# Reviewing a nanobody against Helicobacter ribonuclease P protein

An aspartate, set in a helix near several lysines and arginines, marks this site on the protein component of Helicobacter ribonuclease P, an enzyme that processes tRNA precursors. Every structure and binding effect described here is computed, not measured.

Target sequence: MKLDSLKTKLEFDFVYKNAKKFFYKHFILYALRISHHQPPHFRDKKILQSIQSRKAAIYLGFSISRKIGKANKRNLLKRRIKAIVYENSAHYEGLIFIFVAKDGATSLAFPMLKRDVLSAFTRAYDMLCFPSQKSSLKKRYECY

Starting nanobody: EVQLVESGGGLVQAGGSLRLSCVASGIRVKDHRLAWYRQPPGNERDWVATIILDVTIIADSVKGRFTVSRDNAKNTLYLQMNSLEPEDTATYYCWDKNTRIWGQGTLVTVSS

Backbone model:
Amino acid sequence: MKLDSLKTKLEFDFVYKNAKKFFYKHFILYALRISHHQPPHFRDKKILQSIQSRKAAIYLGFSISRKIGKANKRNLLKRRIKAIVYENSAHYEGLIFIFVAKDGATSLAFPMLKRDVLSAFTRAYDMLCFPSQKSSLKKRYECY
Amino acid sequence: EVQLVESGGGLVQAGGSLRLSCVASGIRVKDHRLAWYRQPPGNERDWVATIILDVTIIADSVKGRFTVSRDNAKNTLYLQMNSLEPEDTATYYCWDKNTRIWGQGTLVTVSS
């Protein structure tokens, strides 16, 4: 299972503009389908195509302000979230995520962080992706 | 062979409660991401609830009225539906994301 990152400010801005938001006490999760999204603007279409060309199953970006914590704590937070998502990656295929940290995120105990991250990513998937009911359609339409 | 078999559906008056069961074979429910969906007559299937590990997630349209749980010893997923409304009338399906297998469904009819 391939997990990749968002690379540029343009990619982040595109996701912020088009994503659904999921609010938690210590973070906001932005989520957007890799496929089936049709941007109305040519530039946005080109940005999405550039993301899609990297052929990852999941994309994950981070917005963790210096005000949230020291660099080591911010990096630990990133590593923990990546590990949780990687371990469960079969459940979240087809989505682009941005994790935006809020106050207290770097101080959250790992079991509580894991619970909130699983809840947020799973809710995003279940709200954005559905199995098809039509007999002529393949199950790939869940989020692929 | 994986099978999911729903039961517990039926006719109930508005305001009433039902508990649906989904008995699994060929998998362990404790290790899988499981969900309830419903399909109102003439409409698309809608997501209702999901359970993964110790985490449960309920669709906003039924939050506060429905809960999802499982009994690992009985290898069974449950949907507890309270304060039922006519709009909850649908065929309810359990679904296992890991194997992508659906149950056959159980009909719930809520009369006014």
């Amino acid at each position: 299972m391939k997990l990749d990152s968002l690379k540029t400010k343009l990619e982040f801005d595109f996701v912020y503009k088009n994503a659904k938001k999921f609010f938690y006490k210590h973070f906001i999760l932005y989520a957007l389908r890799i496929s089936h999204h049709q941007p109305p603007h040519f530039r946005d279409k080109k940005i999405l195509q550039s993301i899609q060309s990297r052929k990852a199953a999941i994309y994950l970006g981070f917005s963790i302000s210096r005000k949230i914590g020291k660099a080591n704590k911010r990096n630990l937070l990133k590593r923990r979230i990546k590990a949780i998502v990687y371990e469960n990656s079969a459940h979240y295929e087809g989505l682009i995520f941005i994790f935006v940290a809020k106050d207290g995120a770097t101080s959250l105990a790992f079991p509580m962080l894991k619970r909130d991250v699983l809840s947020a990513f799973t809710r995003a998937y279940d709200m954005l992706c559905f199995p098809s009911q039509k007999s002529s359609l393949k199950k790939r339409y869940e989020c692929y | 062979e994986v099978q999911l078999v729903e039961s517990g559906g039926g006719l109930v008056q508005a305001g009433g409660s039902l508990r649906l069961s989904c008995v699994a074979s060929g998998i362990r429910v404790k290790d899988h991401r499981l969900a309830w969906y419903r399909q109102p007559p003439g409409n698309e299937r809608d997501w209702v609830a999901t359970i993964i590990l110790d985490v449960t997630i309920i669709a906003d349209s039924v939050k506060g009225r429905f809960t999802v749980s499982r009994d690992n010893a009985k290898n069974t997923l449950y949907l507890q539906m309270n304060s039922l409304e006519p709009e909850d009338t649908a065929t309810y399906y359990c679904w296992d994301k890991n194997t992508r297998i659906w149950g056959q469904g159980t009909l719930v009819t809520v009369s006014s």

Residues are numbered sequentially along each chain, not by an antibody scheme. The aspartate is target D126, initially contacted by binder R33, W47 and T50. Each candidate is built on and compared with the template, the best design so far.

## R to L at position 33

Binder R33, in CDR1, forms a salt bridge with target D126, hydrogen-bonds to the H91 backbone and rests against H91 and Y125. With leucine, predicted affinity decreases, and no reliable pose emerges. Leucine's branched bulk may fit poorly here while replacing none of the polar contacts.

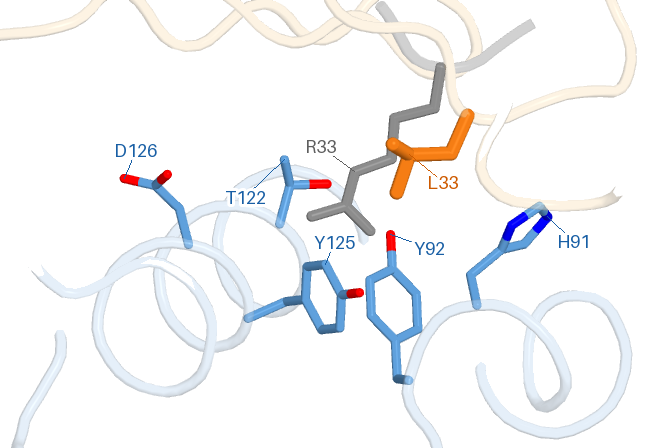
R to L at position 33 near target H91, Y125 and D126, with the old side chain gray, the new one orange and target residues blue. Here and below, any dashes link polar atoms that lie close in one sampled model; the description keeps to bonds found in a majority of the models.

## K to V at position 97

In CDR3, binder K97 hydrogen-bonds to the backbone of target A90 and lies along H91 and Y125. Computed binding goes down with valine, and the placement becomes uncertain. A short, uncharged side chain probably cannot reach lysine's partners.

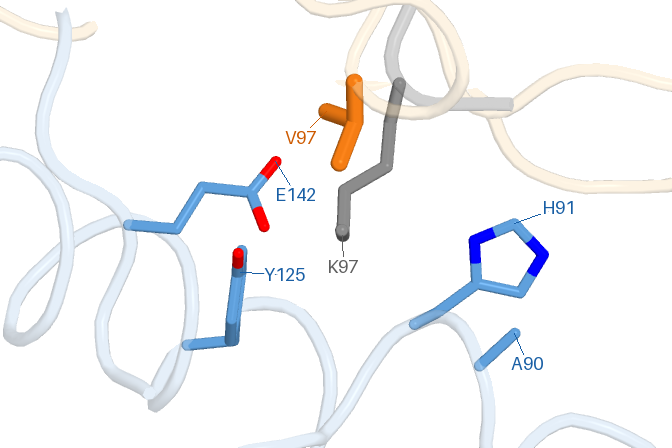
K to V at position 97, with target A90, H91 and Y125.

## T to R at position 50

Binder T50, in CDR2, touches target T122 and hydrogen-bonds to D126. The swap lowers predicted affinity and leaves no dependable pose. Arginine could in principle pair with the aspartate, but is probably too long for this spot.

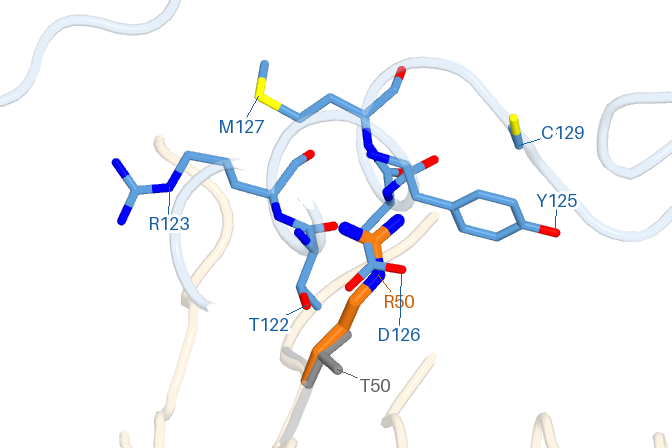
T to R at position 50, laid onto the earlier design's pose beside target T122 and D126.

## I to N at position 52

Binder I52, also in CDR2, sits against target H91 and T122. Computed binding goes down, and the complex is no longer modelled with confidence. A small polar amide is likely a poor substitute for nonpolar surface here.

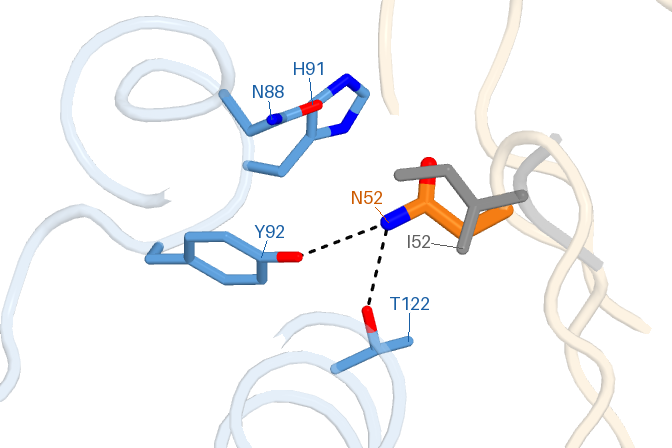
I to N at position 52, near target H91 and T122.

## R to P at position 33, I to L at 52, N to T at 98

Binder R33 contacts target H91, Y125 and D126, I52 meets H91 and T122, and N98 in CDR3 only grazes H91. Predicted affinity decreases for the combination. With no trustworthy pose, the loss cannot be assigned to one swap.

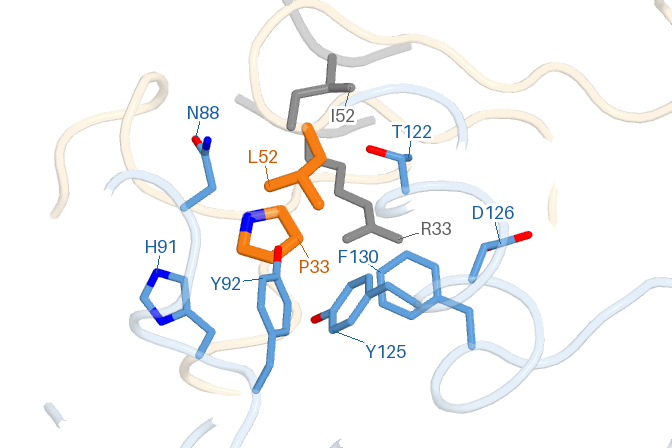
R to P at position 33 and I to L at 52, with target H91, T122 and D126.

## R to K at position 100

Binder R100, in CDR3, pairs with target E142 and leans on Y144. Lysine keeps the charge, yet computed binding goes down and the pose is unresolved. Arginine's flat, many-donor tip may offer something that charge alone does not.

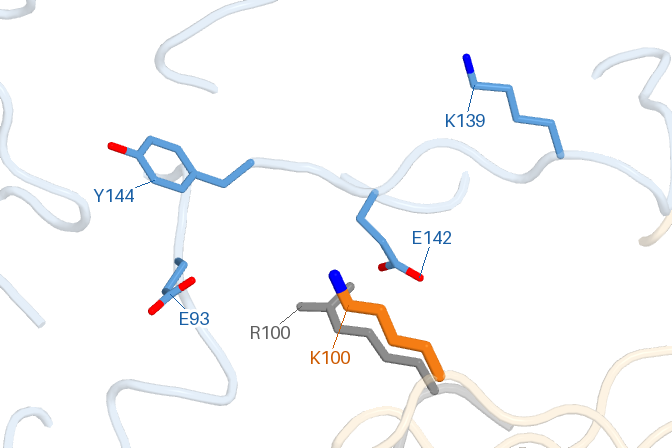
R to K at position 100, near target E142 and Y144.

## I to V at position 57

Binder I57, in CDR2, lies on the target helix at S119, T122 and R123. Predicted affinity increases sharply, and this candidate becomes the template. Valine touches the same residues, so the contacts do not explain the gain. Shedding a methyl group may let the binder settle more comfortably against the helix.

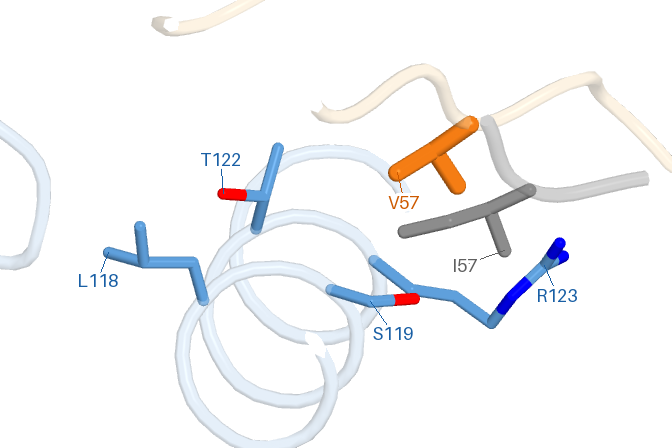
I to V at position 57, against target S119, T122 and R123.

## R to L at position 33, V to Y at 55, I to D at 58

Binder R33 reaches target H91, T122, Y125 and D126. In CDR2, V55 covers R115, L118 and S119, while I58 makes a backbone hydrogen bond to R123. Computed binding goes down steeply, with no credible pose. The leucine was already unfavorable alone, and tyrosine may crowd the helix, but their shares are unknown.

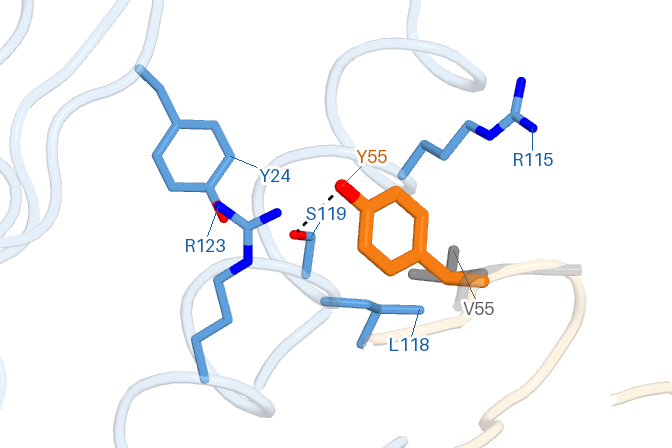
V to Y at position 55, near target R115, L118 and S119.

## V to A at position 55, N to S at 98, R to K at 100

Binder V55 rests on target R115, L118 and S119, N98 brushes H91, and R100 pairs with E142. A large decrease in predicted affinity follows, and the docking is uncertain. Alanine may leave a gap, although the lysine, unfavorable earlier, could also contribute.

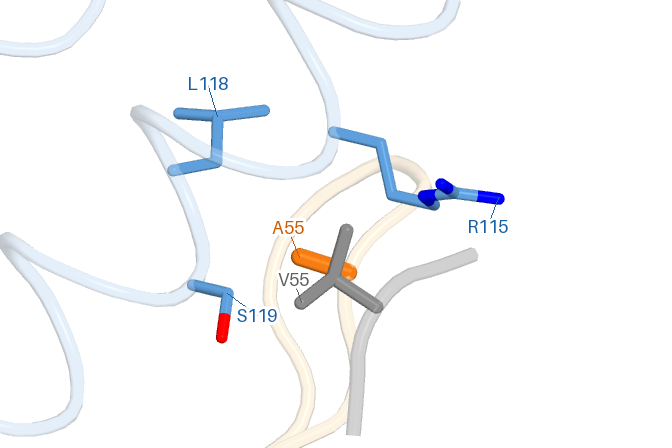
V to A at position 55, with target R115, L118 and S119.

## L to E at position 53

Binder L53, in CDR2, makes only glancing contact with target K114 and L118. Computed binding goes up, and the swap joins V57 in the template. E53 forms a salt bridge with K114, plausibly putting an underused position to work. Binder framework residues E44 and D46 also gain salt bridges to target R140, and Y37 shifts from F130 to P131, so the benefit may not be purely local.

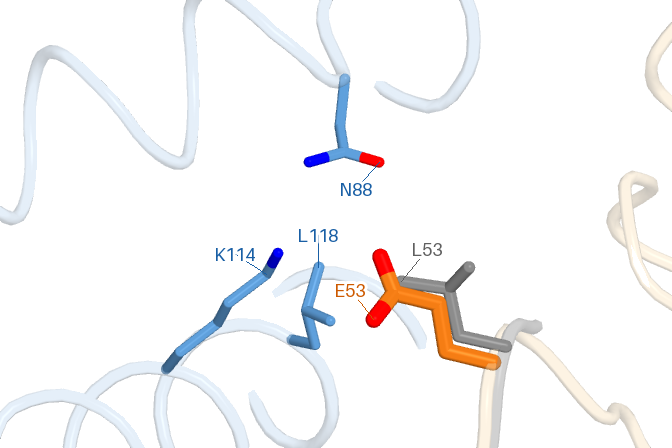
L to E at position 53, near target K114 and L118.

## T to S at position 99

Binder T99, in CDR3, has no lasting contact with the target. Predicted affinity is essentially unchanged, and the template stays. Serine makes no stable contact either, which fits a position outside the interface.

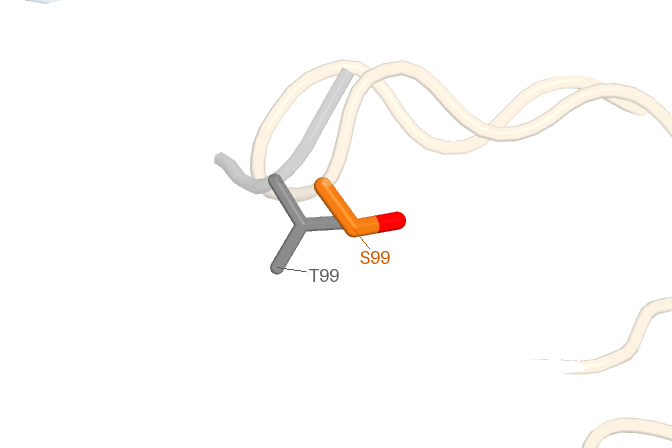
T to S at position 99, with no target residue close enough to draw.

## I to W at position 52

In this template, binder I52 touches target H91. Computed binding holds about level with tryptophan, which is not adopted. The ring contacts N88 and H91 and hydrogen-bonds to N88, while binder R33 gains a bond to the T122 backbone. However, binder W47 loses its hydrogen bond to D126 and E53 its bridge to K114, so gains and losses may cancel.

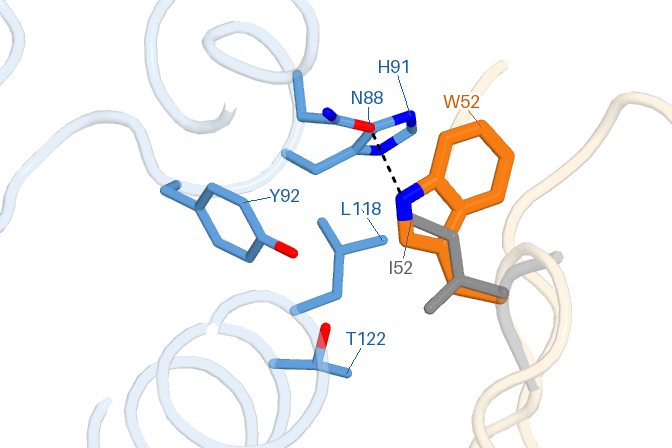
I to W at position 52, beside target N88 and H91.

## K to R at position 30, R to T at 33, T to S at 99

Binder K30, in CDR1, and T99 have no consistent target contacts, whereas R33 engages H91, Y125 and D126. Predicted affinity increases, and all three swaps enter the template.

T33 touches and hydrogen-bonds to target H91, giving up the salt bridge, while R30 and S99 remain off the interface. Elsewhere, binder I52 moves from H91 to L118, R45 meets F130 and W47 meets R123; R45 loses a hydrogen bond to R140, and K97 one to A90. A smaller residue at 33 may allow this resettling, but that swap is not tested alone.

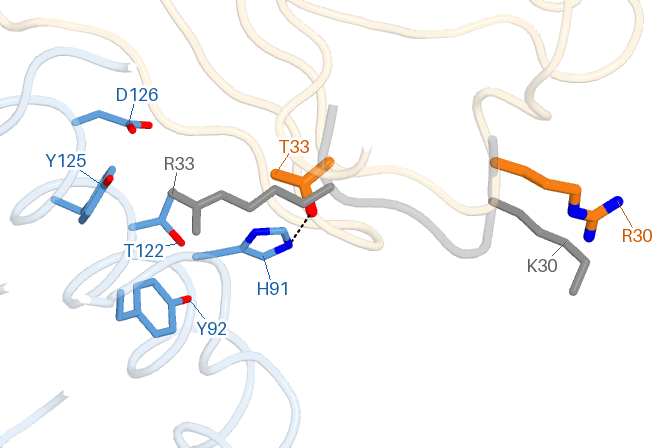
R to T at position 33 and K to R at 30, with target H91, Y125 and D126.

## D to W at position 54, V to D at 55, W to Y at 95

In CDR2, binder D54 skims target R115, and V55 covers R115, L118 and S119. W95, in CDR3, rests on P131. Computed binding goes down heavily, and no convincing pose remains. Placing a charge against L118 could be costly, though either aromatic swap might also be responsible.

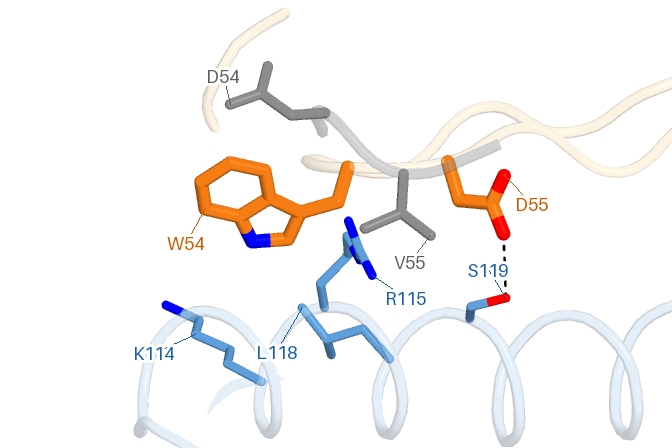
V to D at position 55 and D to W at 54, near target R115, L118 and S119.

## I to L at position 52

Binder I52 now contacts target L118 and T122. Predicted affinity decreases with its isomer. L52 keeps only L118, and neighboring E53 loses its own contact with that residue. Shape appears to matter as well as hydrophobicity.

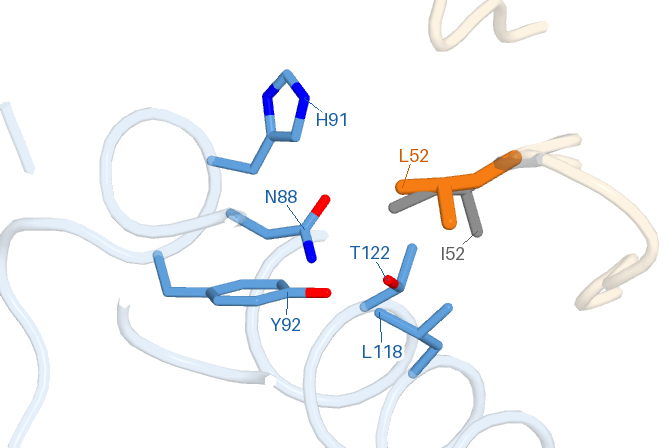
I to L at position 52, with target L118 and T122.

## V to Q at position 57

Binder V57 nestles against target T122 and R123. Glutamine brings a large drop in computed binding, and the pose cannot be trusted. A longer, polar side chain probably suits this close approach poorly.

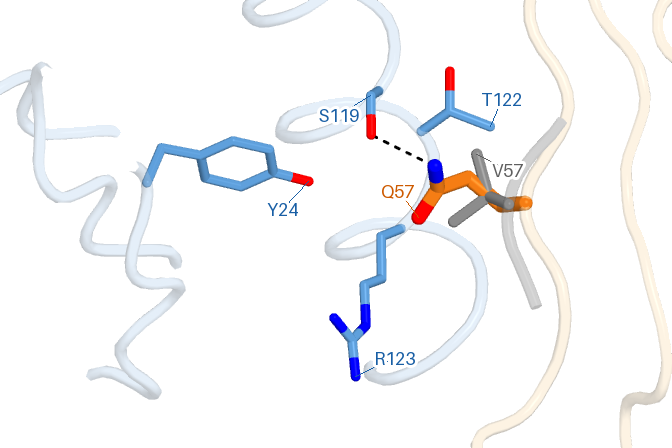
V to Q at position 57, near target T122 and R123.

## V to L at position 57

The same binder valine, against target T122 and R123, becomes leucine. Predicted affinity decreases. L57 adds S119 to those contacts, but binder R45 loses F130, W47 loses R123 and T50 loses T122. As with isoleucine, extra bulk may hold the binder slightly off the helix.

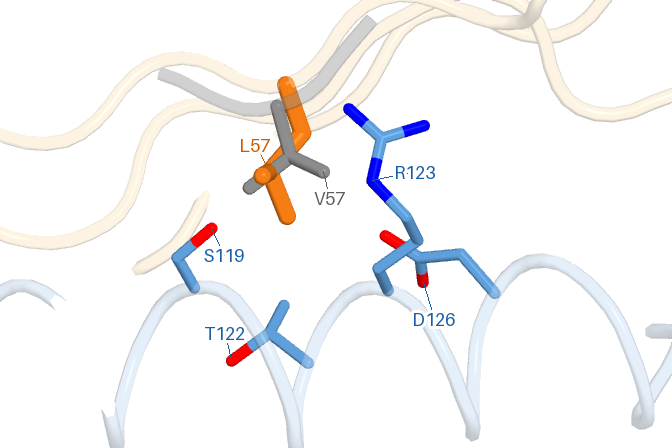
V to L at position 57, beside target S119, T122 and R123.

## T to P at position 33

Binder T33 touches and hydrogen-bonds to target H91. Computed binding stays about the same, so threonine is kept. Proline retains the contact without the bond, binder N98 picks up a hydrogen bond to H91, and V57 loses T122. Compactness may matter more here than the hydroxyl.

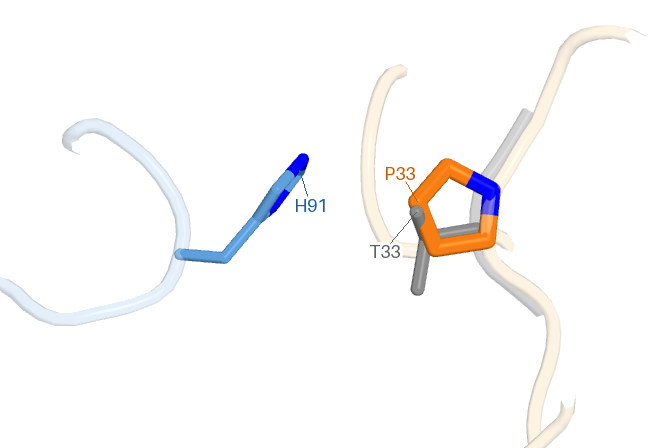
T to P at position 33, next to target H91.

## What this target asks of a binder

The best design is the candidate that introduces R30, T33 and S99 while inheriting E53 and V57. Its predicted affinity is far above the start's, and its interface is modelled with confidence.

Final nanobody: EVQLVESGGGLVQAGGSLRLSCVASGIRVRDHTLAWYRQPPGNERDWVATIIEDVTVIADSVKGRFTVSRDNAKNTLYLQMNSLEPEDTATYYCWDKNSRIWGQGTLVTVSS

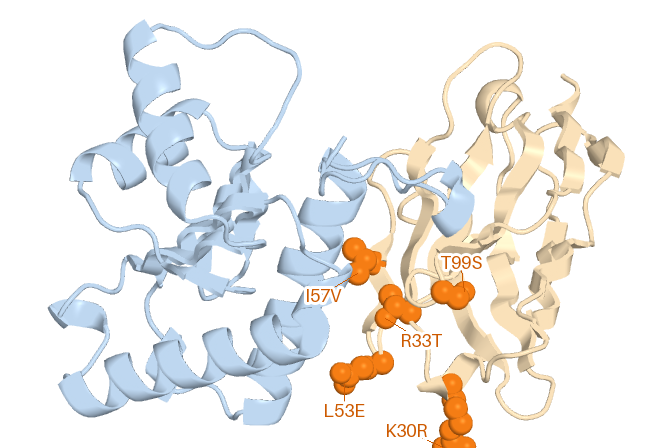
The final complex, with the target pale blue, the binder pale orange and side chains that differ from the start as orange spheres.

The predictions favor a close fit of CDR2 along the target helix from K114 to M127. Binder position 57 does best with valine, and 53 with an acid facing K114. Position 52 prefers isoleucine, although tryptophan is tolerated. Valine at 55 covers L118, and every replacement fares poorly, but only in combination with other swaps.

Target D126 takes hydrogen bonds from binder W47 and T50 and, in the final model, a salt bridge from K97. Binder position 33 then needs no arginine: compact threonine or proline serves beside H91. Binder Y37, W95 and W102 present aromatic surfaces to target P131, and D60 pairs with R123, though none of these is tested singly.

The predictions argue against extra bulk or polarity at binder position 57, asparagine or leucine at 52, leucine at 33, arginine at 50, valine at 97 and lysine at 100. They favor side chains that preserve the surrounding contacts over those that add contacts at their neighbors' expense.